Shaping a minibinder against a GreA/GreB-family protein

The target is a Bacteroidota protein containing the C-terminal domain of the GreA/GreB transcription elongation factors. The binder is an 86-residue miniprotein.

Target sequence: MKPIITRTDYDTLRNTIMFLPPMQKTKEVQLLFEELQSGDLISDSEIKPDVIRLNSYFEVEDEKTKKVLGYTITLPNDANLQEKKISVLSPLGIALIGFSEGMLVDCALPAGNKKLKILKVEN

Starting binder sequence: GLLKTTEYLLENEDGVKLLVVVNVYDDPESGKYIAVASVRLVDDPETEVRFGVTKETQEEAKEEAFMQLLIGVPGYEVIEVYEKDN

Predicted structure:
């Protein structure tokens, strides 16, 4: 599965990653950027509203436990878990950016992979 | 440079153990603090995942890096903490 990303979000993420402090340019961040480069770039006018983008609110379900998690995905500088804002560069953010409602996404989390179903996206 | 390292040992009900290491640095360009957290299975270093944040204080950076790294990893409790200032 390849993520779908707008030209605007791609340019924003590229600039964000370019100017990260060196110690924050982890292998996980580099892999995300490579995945976005190989993904489907589309125009801002053509992206469907059910795709997780920068600043989307989303809800996901852990397929094993049926637990539901809800967060807003943000740029790193806006991340604040007390406000339910996760960084796009967090493990969960990396797994979900560019995927859509109804998709079952494999998430590489500490202690193993999880399958998360995207229940809801608000743009 | 590196200001502080905090190591956490986590364990779930099945006895699976995770090692979390959070390193906090000053960032002279912004005057803020950078925390980089890593997590892995104690017995398998190849499972390491890392995440970093920049925040206004050392404690904010440390806490945010720890929490964001572990979103979606339920059932683990901190059983040991070791902290070293540099």
């Amino acid at each position: 599965m390849k993520p779908i990303i707008t030209r605007t979000d791609y340019d924003t993420l590229r600039n964000t990653i370019m100017f990260l402090p060196p110690m924050q340019k982890t292998k996980e961040v580099q892999l995300l950027f490579e995945e976005l480069q190989s993904g489907d770039l589309i125009s801002d006018s053509e992206i469907k509203p059910d795709v997780i983008r920068l600043n989307s609110y989303f809800e996901v379900e852990d397929e094993k436990t049926k637990k539901v998690l809800g967060y807003t995905i943000t740029l790193p500088n806006d991340a604040n878990l007390q406000e339910k804002k996760i960084s796009v560069l967090s493990p969960l953010g990396i797994a979900l950016i560019g995927f859509s409602e109804g998709m079952l996404v494999d998430c590489a989390l500490p202690a193993g992979n999880k399958k998360l179903k995207i229940l809801k996206v608000e743009n | 440079g590196l200001l502080k390292t905090t190591e956490y040992l986590l364990e779930n009900e099945d006895g699976v153990k995770l090692l979390v290491v959070v390193n906090v640095y000053d960032d002279p360009e912004s005057g803020k603090y950078i925390a980089v957290a890593s997590v892995r299975l104690v017995d398998d270093p190849e499972t390491e995942v890392r995440f970093g944040v920049t925040k206004e204080t050392q404690e904010e950076a440390k806490e945010e890096a720890f929490m964001q790294l572990l979103i979606g990893v339920p059932g683990y409790e901190v059983i040991e903490v070791y902290e070293k200032d540099n």

The site runs from the target's Pro21 to Glu28, across Ala79 to Leu92, and on to Pro110 and Lys114. The binder meets it with a sheet, a helix and the loop after that helix. Every structure and effect described here is a model's prediction, plausible but untested by experiment. Each step makes several swaps together in the parent, the best design so far, so explanations are inferences.

The first step changes isoleucine 34 to valine, valine 36 to asparagine, glycine 52 to leucine and glutamate 64 to glycine. Predicted affinity decreases sharply, and the model cannot place the binder reliably. In the parent, Ile34 and Val36 cover target Met23, which a shorter and a polar side chain may do poorly. Glycine also gives up Glu64's hydrogen bond to the backbone of target Leu81.

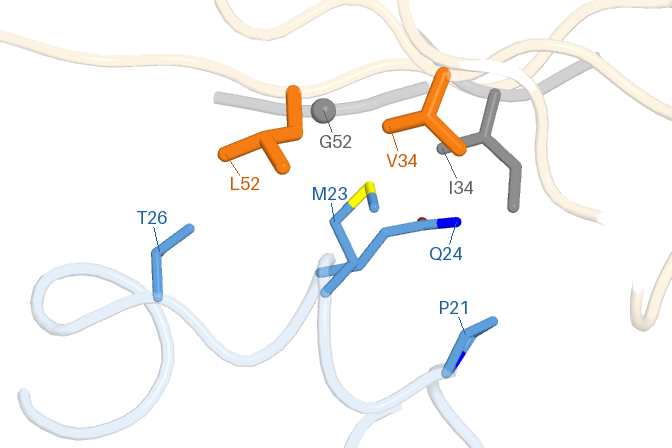
Isoleucine 34 to valine and glycine 52 to leucine near target Pro21, Met23 and Gln24, with old side chains gray, new ones orange and target residues blue. Here and below, any dashes link polar atoms that lie close in one sampled model; some don't hold up in repeat predictions, and the text doesn't count them.

Next come isoleucine 34 to methionine, valine 36 to leucine, arginine 50 to lysine and phenylalanine 51 to glutamate. The variant is predicted to bind far worse, again without a dependable arrangement. The most drastic swap puts a charge where the parent's Phe51 ring lies against target Ser87, Leu89 and Ser90.

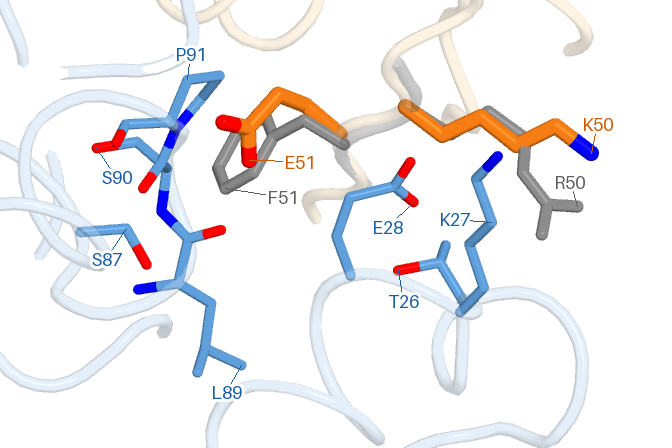
Phenylalanine 51 to glutamate and arginine 50 to lysine, overlaid on the parent's position, near target Thr26, Ser87, Leu89 and Ser90.

The third step, glycine 72 to leucine, valine 73 to histidine and aspartate 85 to asparagine, is predicted to be beneficial. Gly72 offered a backbone hydrogen bond to target Lys114. Leucine trades it for a largely nonpolar pocket formed by target Pro91, Leu92, Cys107, Leu109 and Lys114, and filling this is the likeliest source of the gain. His73 only grazes the target and Asn85 makes no lasting contact, while the binder's Leu41 and Thr47 settle against target Pro110. This design becomes the parent.

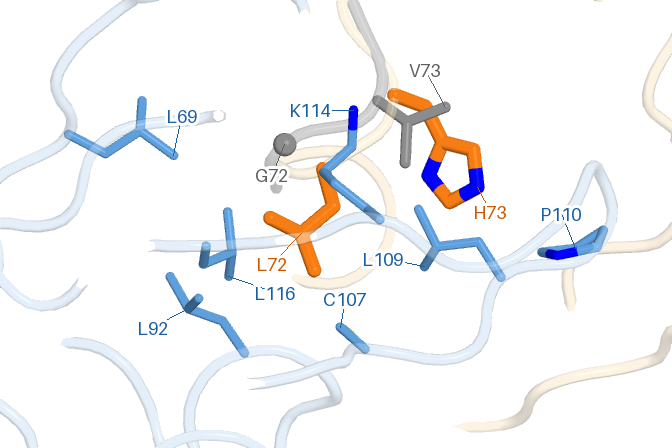
Glycine 72 to leucine and valine 73 to histidine beside target Leu92, Cys107, Leu109, Pro110 and Lys114.

With glutamate 48, arginine 50 and lysine 55 each changed to tyrosine, and phenylalanine 51 to valine, predicted affinity decreases greatly. The binder shifts, and Tyr50 takes over target Leu89, Ser90 and Pro91 from the missing Phe51 ring. Tyr48 finds new contacts too, but the binder's Ile34 leaves target Pro21 and Met23, and Tyr55 loses lysine's hydrogen bond to the target's Ala79 backbone.

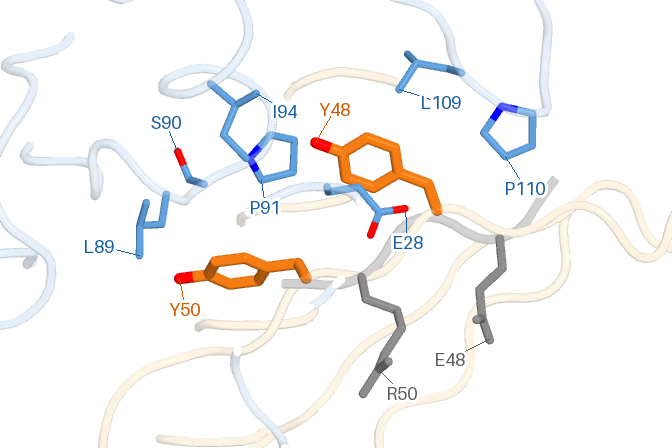
Glutamate 48 to tyrosine and arginine 50 to tyrosine near target Glu28, Leu89, Pro91 and Pro110.

Changing valine 53 to serine, threonine 54 to tyrosine and glutamine 68 to serine is predicted to be strongly deleterious. Gln68 lay against target Leu81 and Ile86 and hydrogen-bonded to the backbone of Lys85 and Ser87; serine seems too short for either job. Thr54's hydrogen bond to target Gln24 also goes, and a new one from the Ser53 backbone apparently cannot compensate.

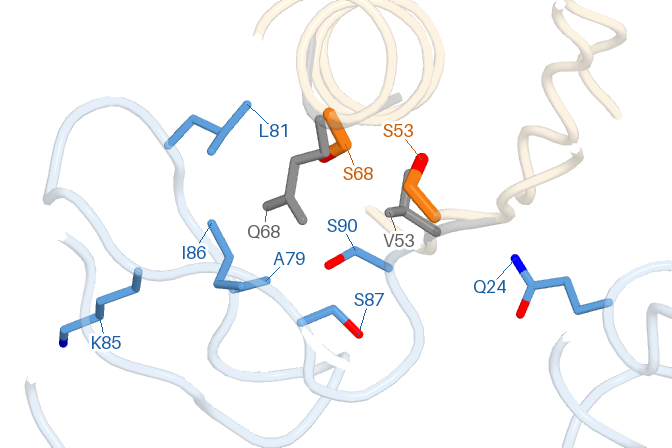
Glutamine 68 to serine and valine 53 to serine near target Gln24, Leu81, Ile86 and Ser87.

The sixth step changes valine 53 to isoleucine, glutamate 60 to alanine, glutamate 64 to aspartate and methionine 67 to glycine. Predicted affinity increases. The shorter Asp64 keeps the hydrogen bond to the backbone of target Leu81 and now rests against that residue, while Ile53 and Gly67 touch only lightly and Ala60 has no stable contact. The binder's Ile71 gains target Leu92 and its Leu72 gains Leu116, though Ile71 leaves Leu81 and Gln68 loses its bond to Lys85. The helix may sit more snugly, but no one swap can be credited. This is the new parent.

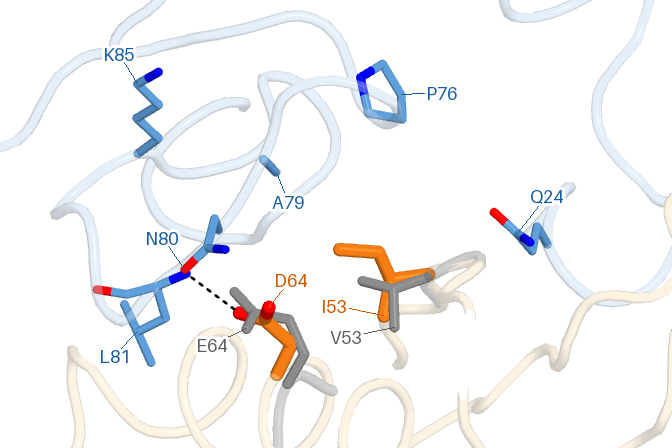
Glutamate 64 to aspartate and valine 53 to isoleucine near target Gln24, Ala79, Asn80 and Leu81.

Leucine 41 to isoleucine, phenylalanine 51 to leucine and threonine 54 to isoleucine give a design predicted to bind much worse. Leu51 keeps only target Ser90 from the ring's broad footprint, Ile41 loses target Ala111, and Ile54 cannot reproduce threonine's hydrogen bond to target Gln24. Hydrophobicity alone does not appear sufficient.

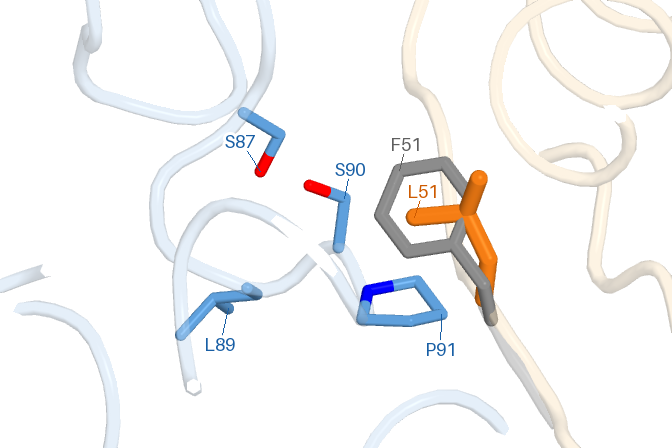
Phenylalanine 51 to leucine beside target Ser87, Leu89, Ser90 and Pro91.

After leucine 18 to threonine, arginine 40 to methionine and leucine 72 to isoleucine, the binder is predicted to bind worse. The first two positions hardly meet the target. Ile72 retains target Leu92, Cys107 and Leu109 but misses Pro91, Lys114 and Leu116, suggesting that a side chain branching close to the backbone fills the pocket less well.

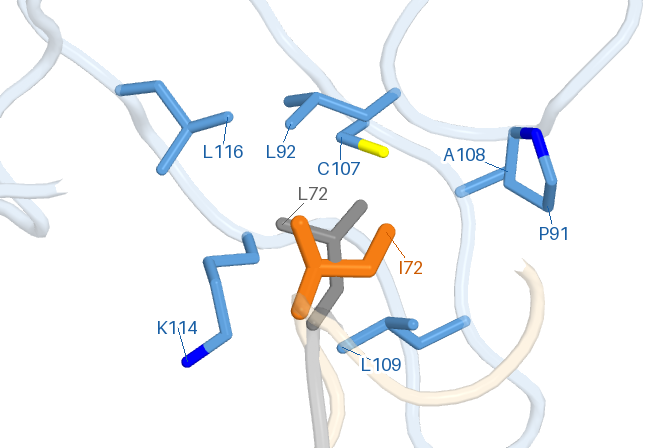
Leucine 72 to isoleucine among target Pro91, Leu92, Cys107, Leu109 and Leu116.

The ninth step changes valine 39 to phenylalanine, aspartate 64 to glutamine, glycine 67 to arginine and glutamine 68 to histidine. Predicted affinity decreases. Gln64 and His68 preserve the hydrogen bonds to the target backbone and add contacts, Arg67 reaches target Leu81, and Phe39 stays on target Pro110. The binder's Phe51 does lose target Pro91, and its Ile71 loses Leu92, but the contacts offer no clear explanation.

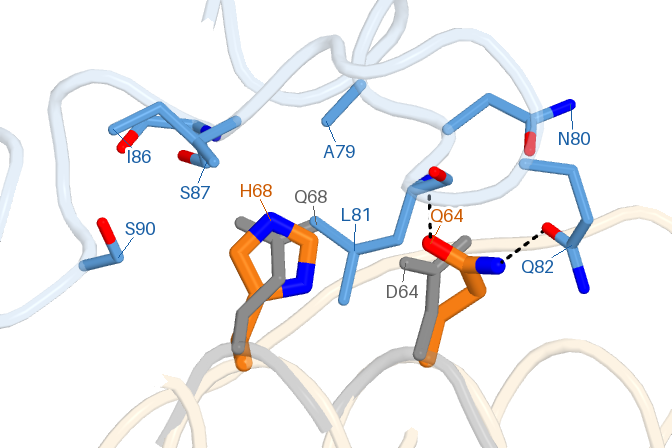
Glutamine 68 to histidine and aspartate 64 to glutamine near target Leu81, Gln82, Ile86 and Ser87.

Valine 49 to alanine, aspartate 64 to serine and leucine 72 to phenylalanine are together predicted to be highly deleterious. Phe72 reaches toward target Val60, Asp62 and Leu69, abandoning Pro91, Cys107 and Leu109, as though the ring does not fit where leucine sat. Ser64 loses the bond to target Leu81, and Ala49 lets go of target Glu28.

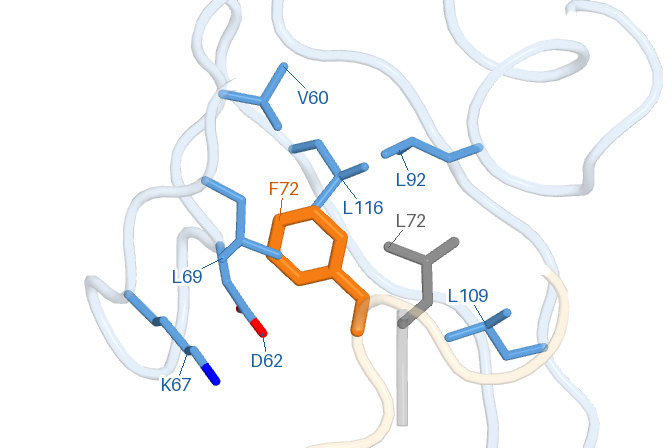
Leucine 72 to phenylalanine near target Val60, Asp62, Leu69, Leu92 and Leu116.

For phenylalanine 51 to asparagine, lysine 55 to histidine and leucine 72 to proline, predicted affinity decreases steeply. Asn51 no longer covers target Ser87 and Leu89, and His55 drops the hydrogen bond to target Ala79. The compact Pro72 touches only Cys107 and Leu109 of the target's pocket.

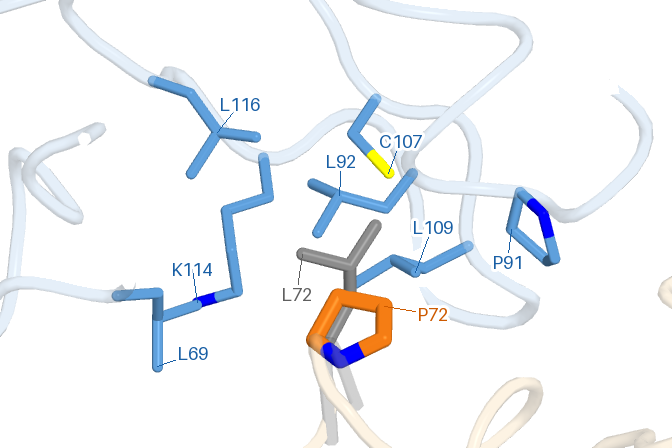
Leucine 72 to proline near target Leu92, Cys107, Leu109 and Leu116.

The twelfth step, arginine 50 to glutamate, aspartate 64 to proline and leucine 72 to alanine, is predicted to make binding far worse. Glu50 still rests on target Thr26, but alanine leaves the pocket mostly empty. Pro64 forfeits the bond to target Leu81 and may distort the binder's helix.

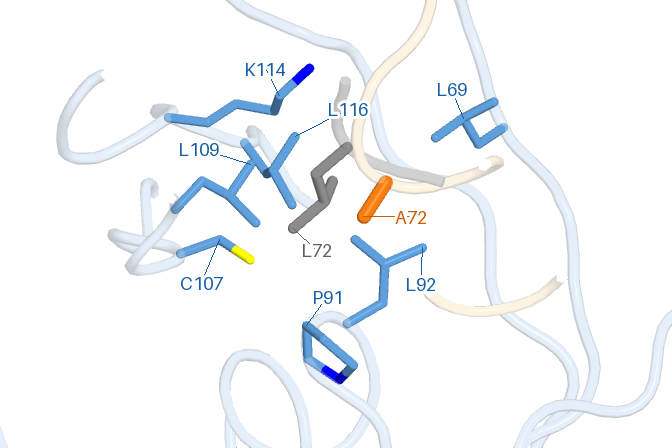
Leucine 72 to alanine near target Leu92, Leu109 and Lys114.

When valine 39 goes to leucine, valine 49 to arginine, arginine 50 to tyrosine and glutamine 68 to alanine, predicted affinity decreases markedly. Ala68 cannot bond to the backbone of target Ser87. As in the fourth step, Tyr50 lies on target Leu89, Ser90 and Pro91 and the binder shifts, here taking its Tyr25 and Ile34 off target Met23. The ring may favor a competing orientation.

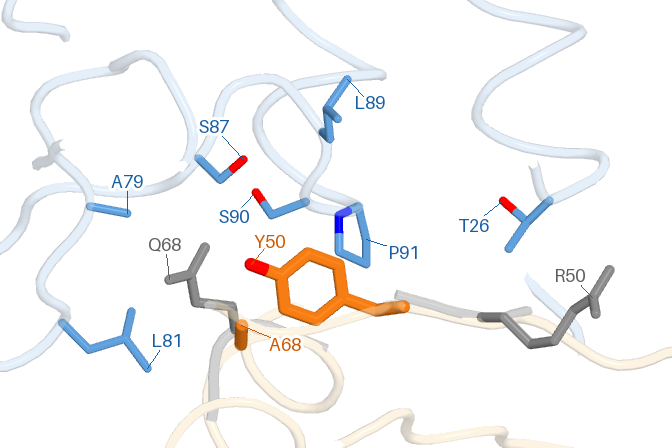
Glutamine 68 to alanine and arginine 50 to tyrosine near target Leu81, Ser87, Leu89 and Pro91.

A variant with valine 36 to glutamine, isoleucine 53 to methionine, lysine 55 to leucine and isoleucine 71 to arginine is predicted to bind far worse, and its placement is uncertain. The parent's Ile71 sits against target Tyr71 and Leu92, probably a poor setting for a charge. Gln36 also brings a polar group to a position that faced target Met23.

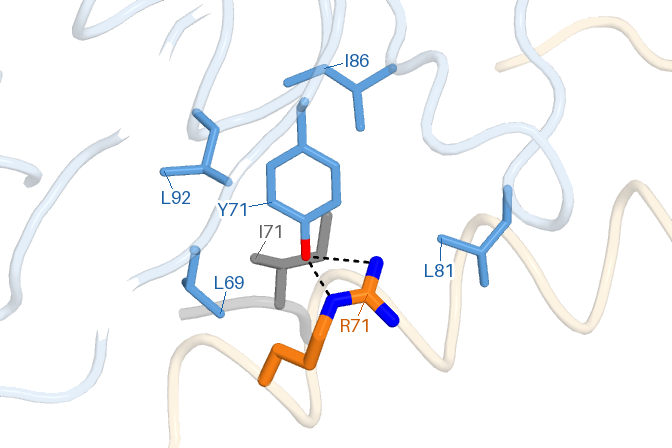
Isoleucine 71 to arginine near target Tyr71, Leu81, Ile86 and Leu92.

The combination of tyrosine 25 to aspartate, arginine 50 to alanine, leucine 72 to alanine and histidine 73 to tyrosine is predicted to be deleterious. Ala72 holds only target Leu109. Tyr73 also leans on Leu109 and hydrogen-bonds to the target's Pro110 backbone, while the Ala50 backbone bonds to target Glu28. These additions, along with an intact Asp64 hydrogen bond, may explain a milder loss than in the twelfth step.

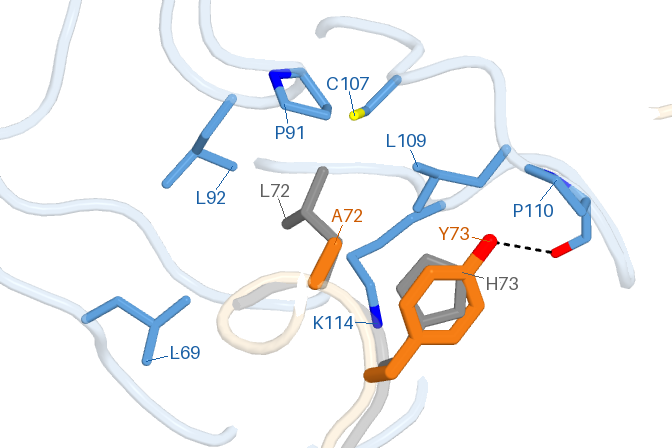
Leucine 72 to alanine and histidine 73 to tyrosine near target Leu92, Leu109 and Pro110.

Arginine 50 to leucine, phenylalanine 51 to arginine, lysine 55 to methionine and leucine 69 to glutamate produce a large decrease in predicted affinity. Arg51 bonds to the backbone of target Ala108 but deserts Ser87, Leu89 and Ser90. Met55 loses the bond to target Ala79, and the binder's Ile34 and Val36 come away from target Met23.

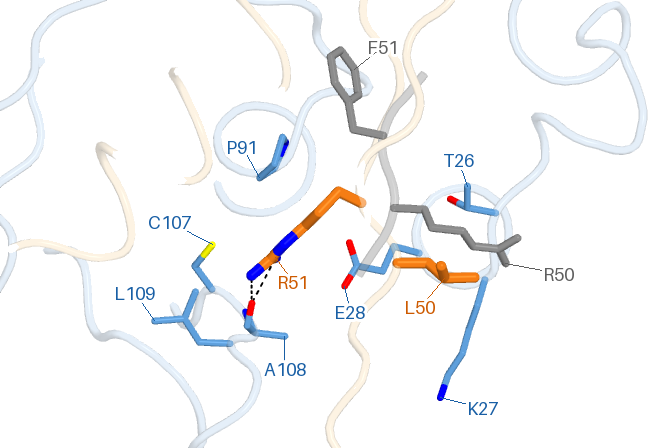
Phenylalanine 51 to arginine and arginine 50 to leucine near target Thr26, Glu28, Pro91 and Ala108.

The best design is therefore that of the sixth step, which also carries the swaps of the third. It is predicted to bind far better than the starting design, with a confidently modelled interface.

Final binder sequence: GLLKTTEYLLENEDGVKLLVVVNVYDDPESGKYIAVASVRLVDDPETEVRFGITKETQEAAKEDAFGQLLILHPGYEVIEVYEKNN

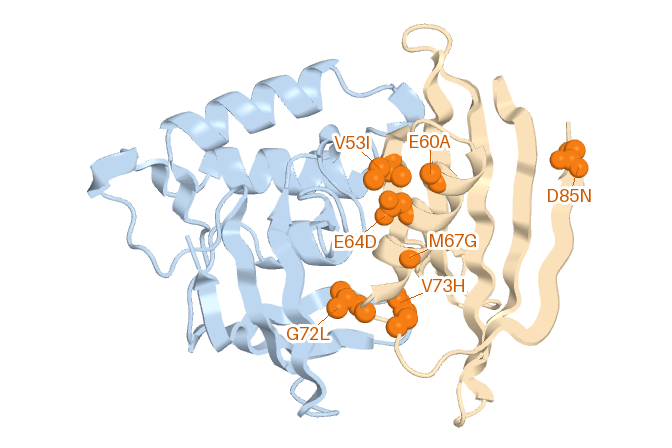
The final complex, with the target pale blue, the binder pale orange and side chains that differ from the start as orange spheres.

The predictions favor leucine at binder position 72, filling the pocket around target Leu92, Cys107 and Leu109, with a nonpolar Ile71 alongside. They favor phenylalanine at 51, spread over target Ser87 and Leu89 to Pro91. Nonpolar Ile34 and Val36 suit target Met23, as Val39, Leu41 and Val49 suit Pro110. Between these patches, the favored binder makes hydrogen bonds from Asp64, Gln68 and Lys55 to the target backbone at Leu81, Ser87 and Ala79, and from Thr54 to target Gln24.

Although no swap was tested alone, the predictions argue against smaller, bulkier or differently branched replacements for Leu72, losing the ring at 51, tyrosine at 50, short side chains at 68, and polar or charged groups at 36 and 71. Extra contacts are not expected to help when they cost the binder its fit at these anchors.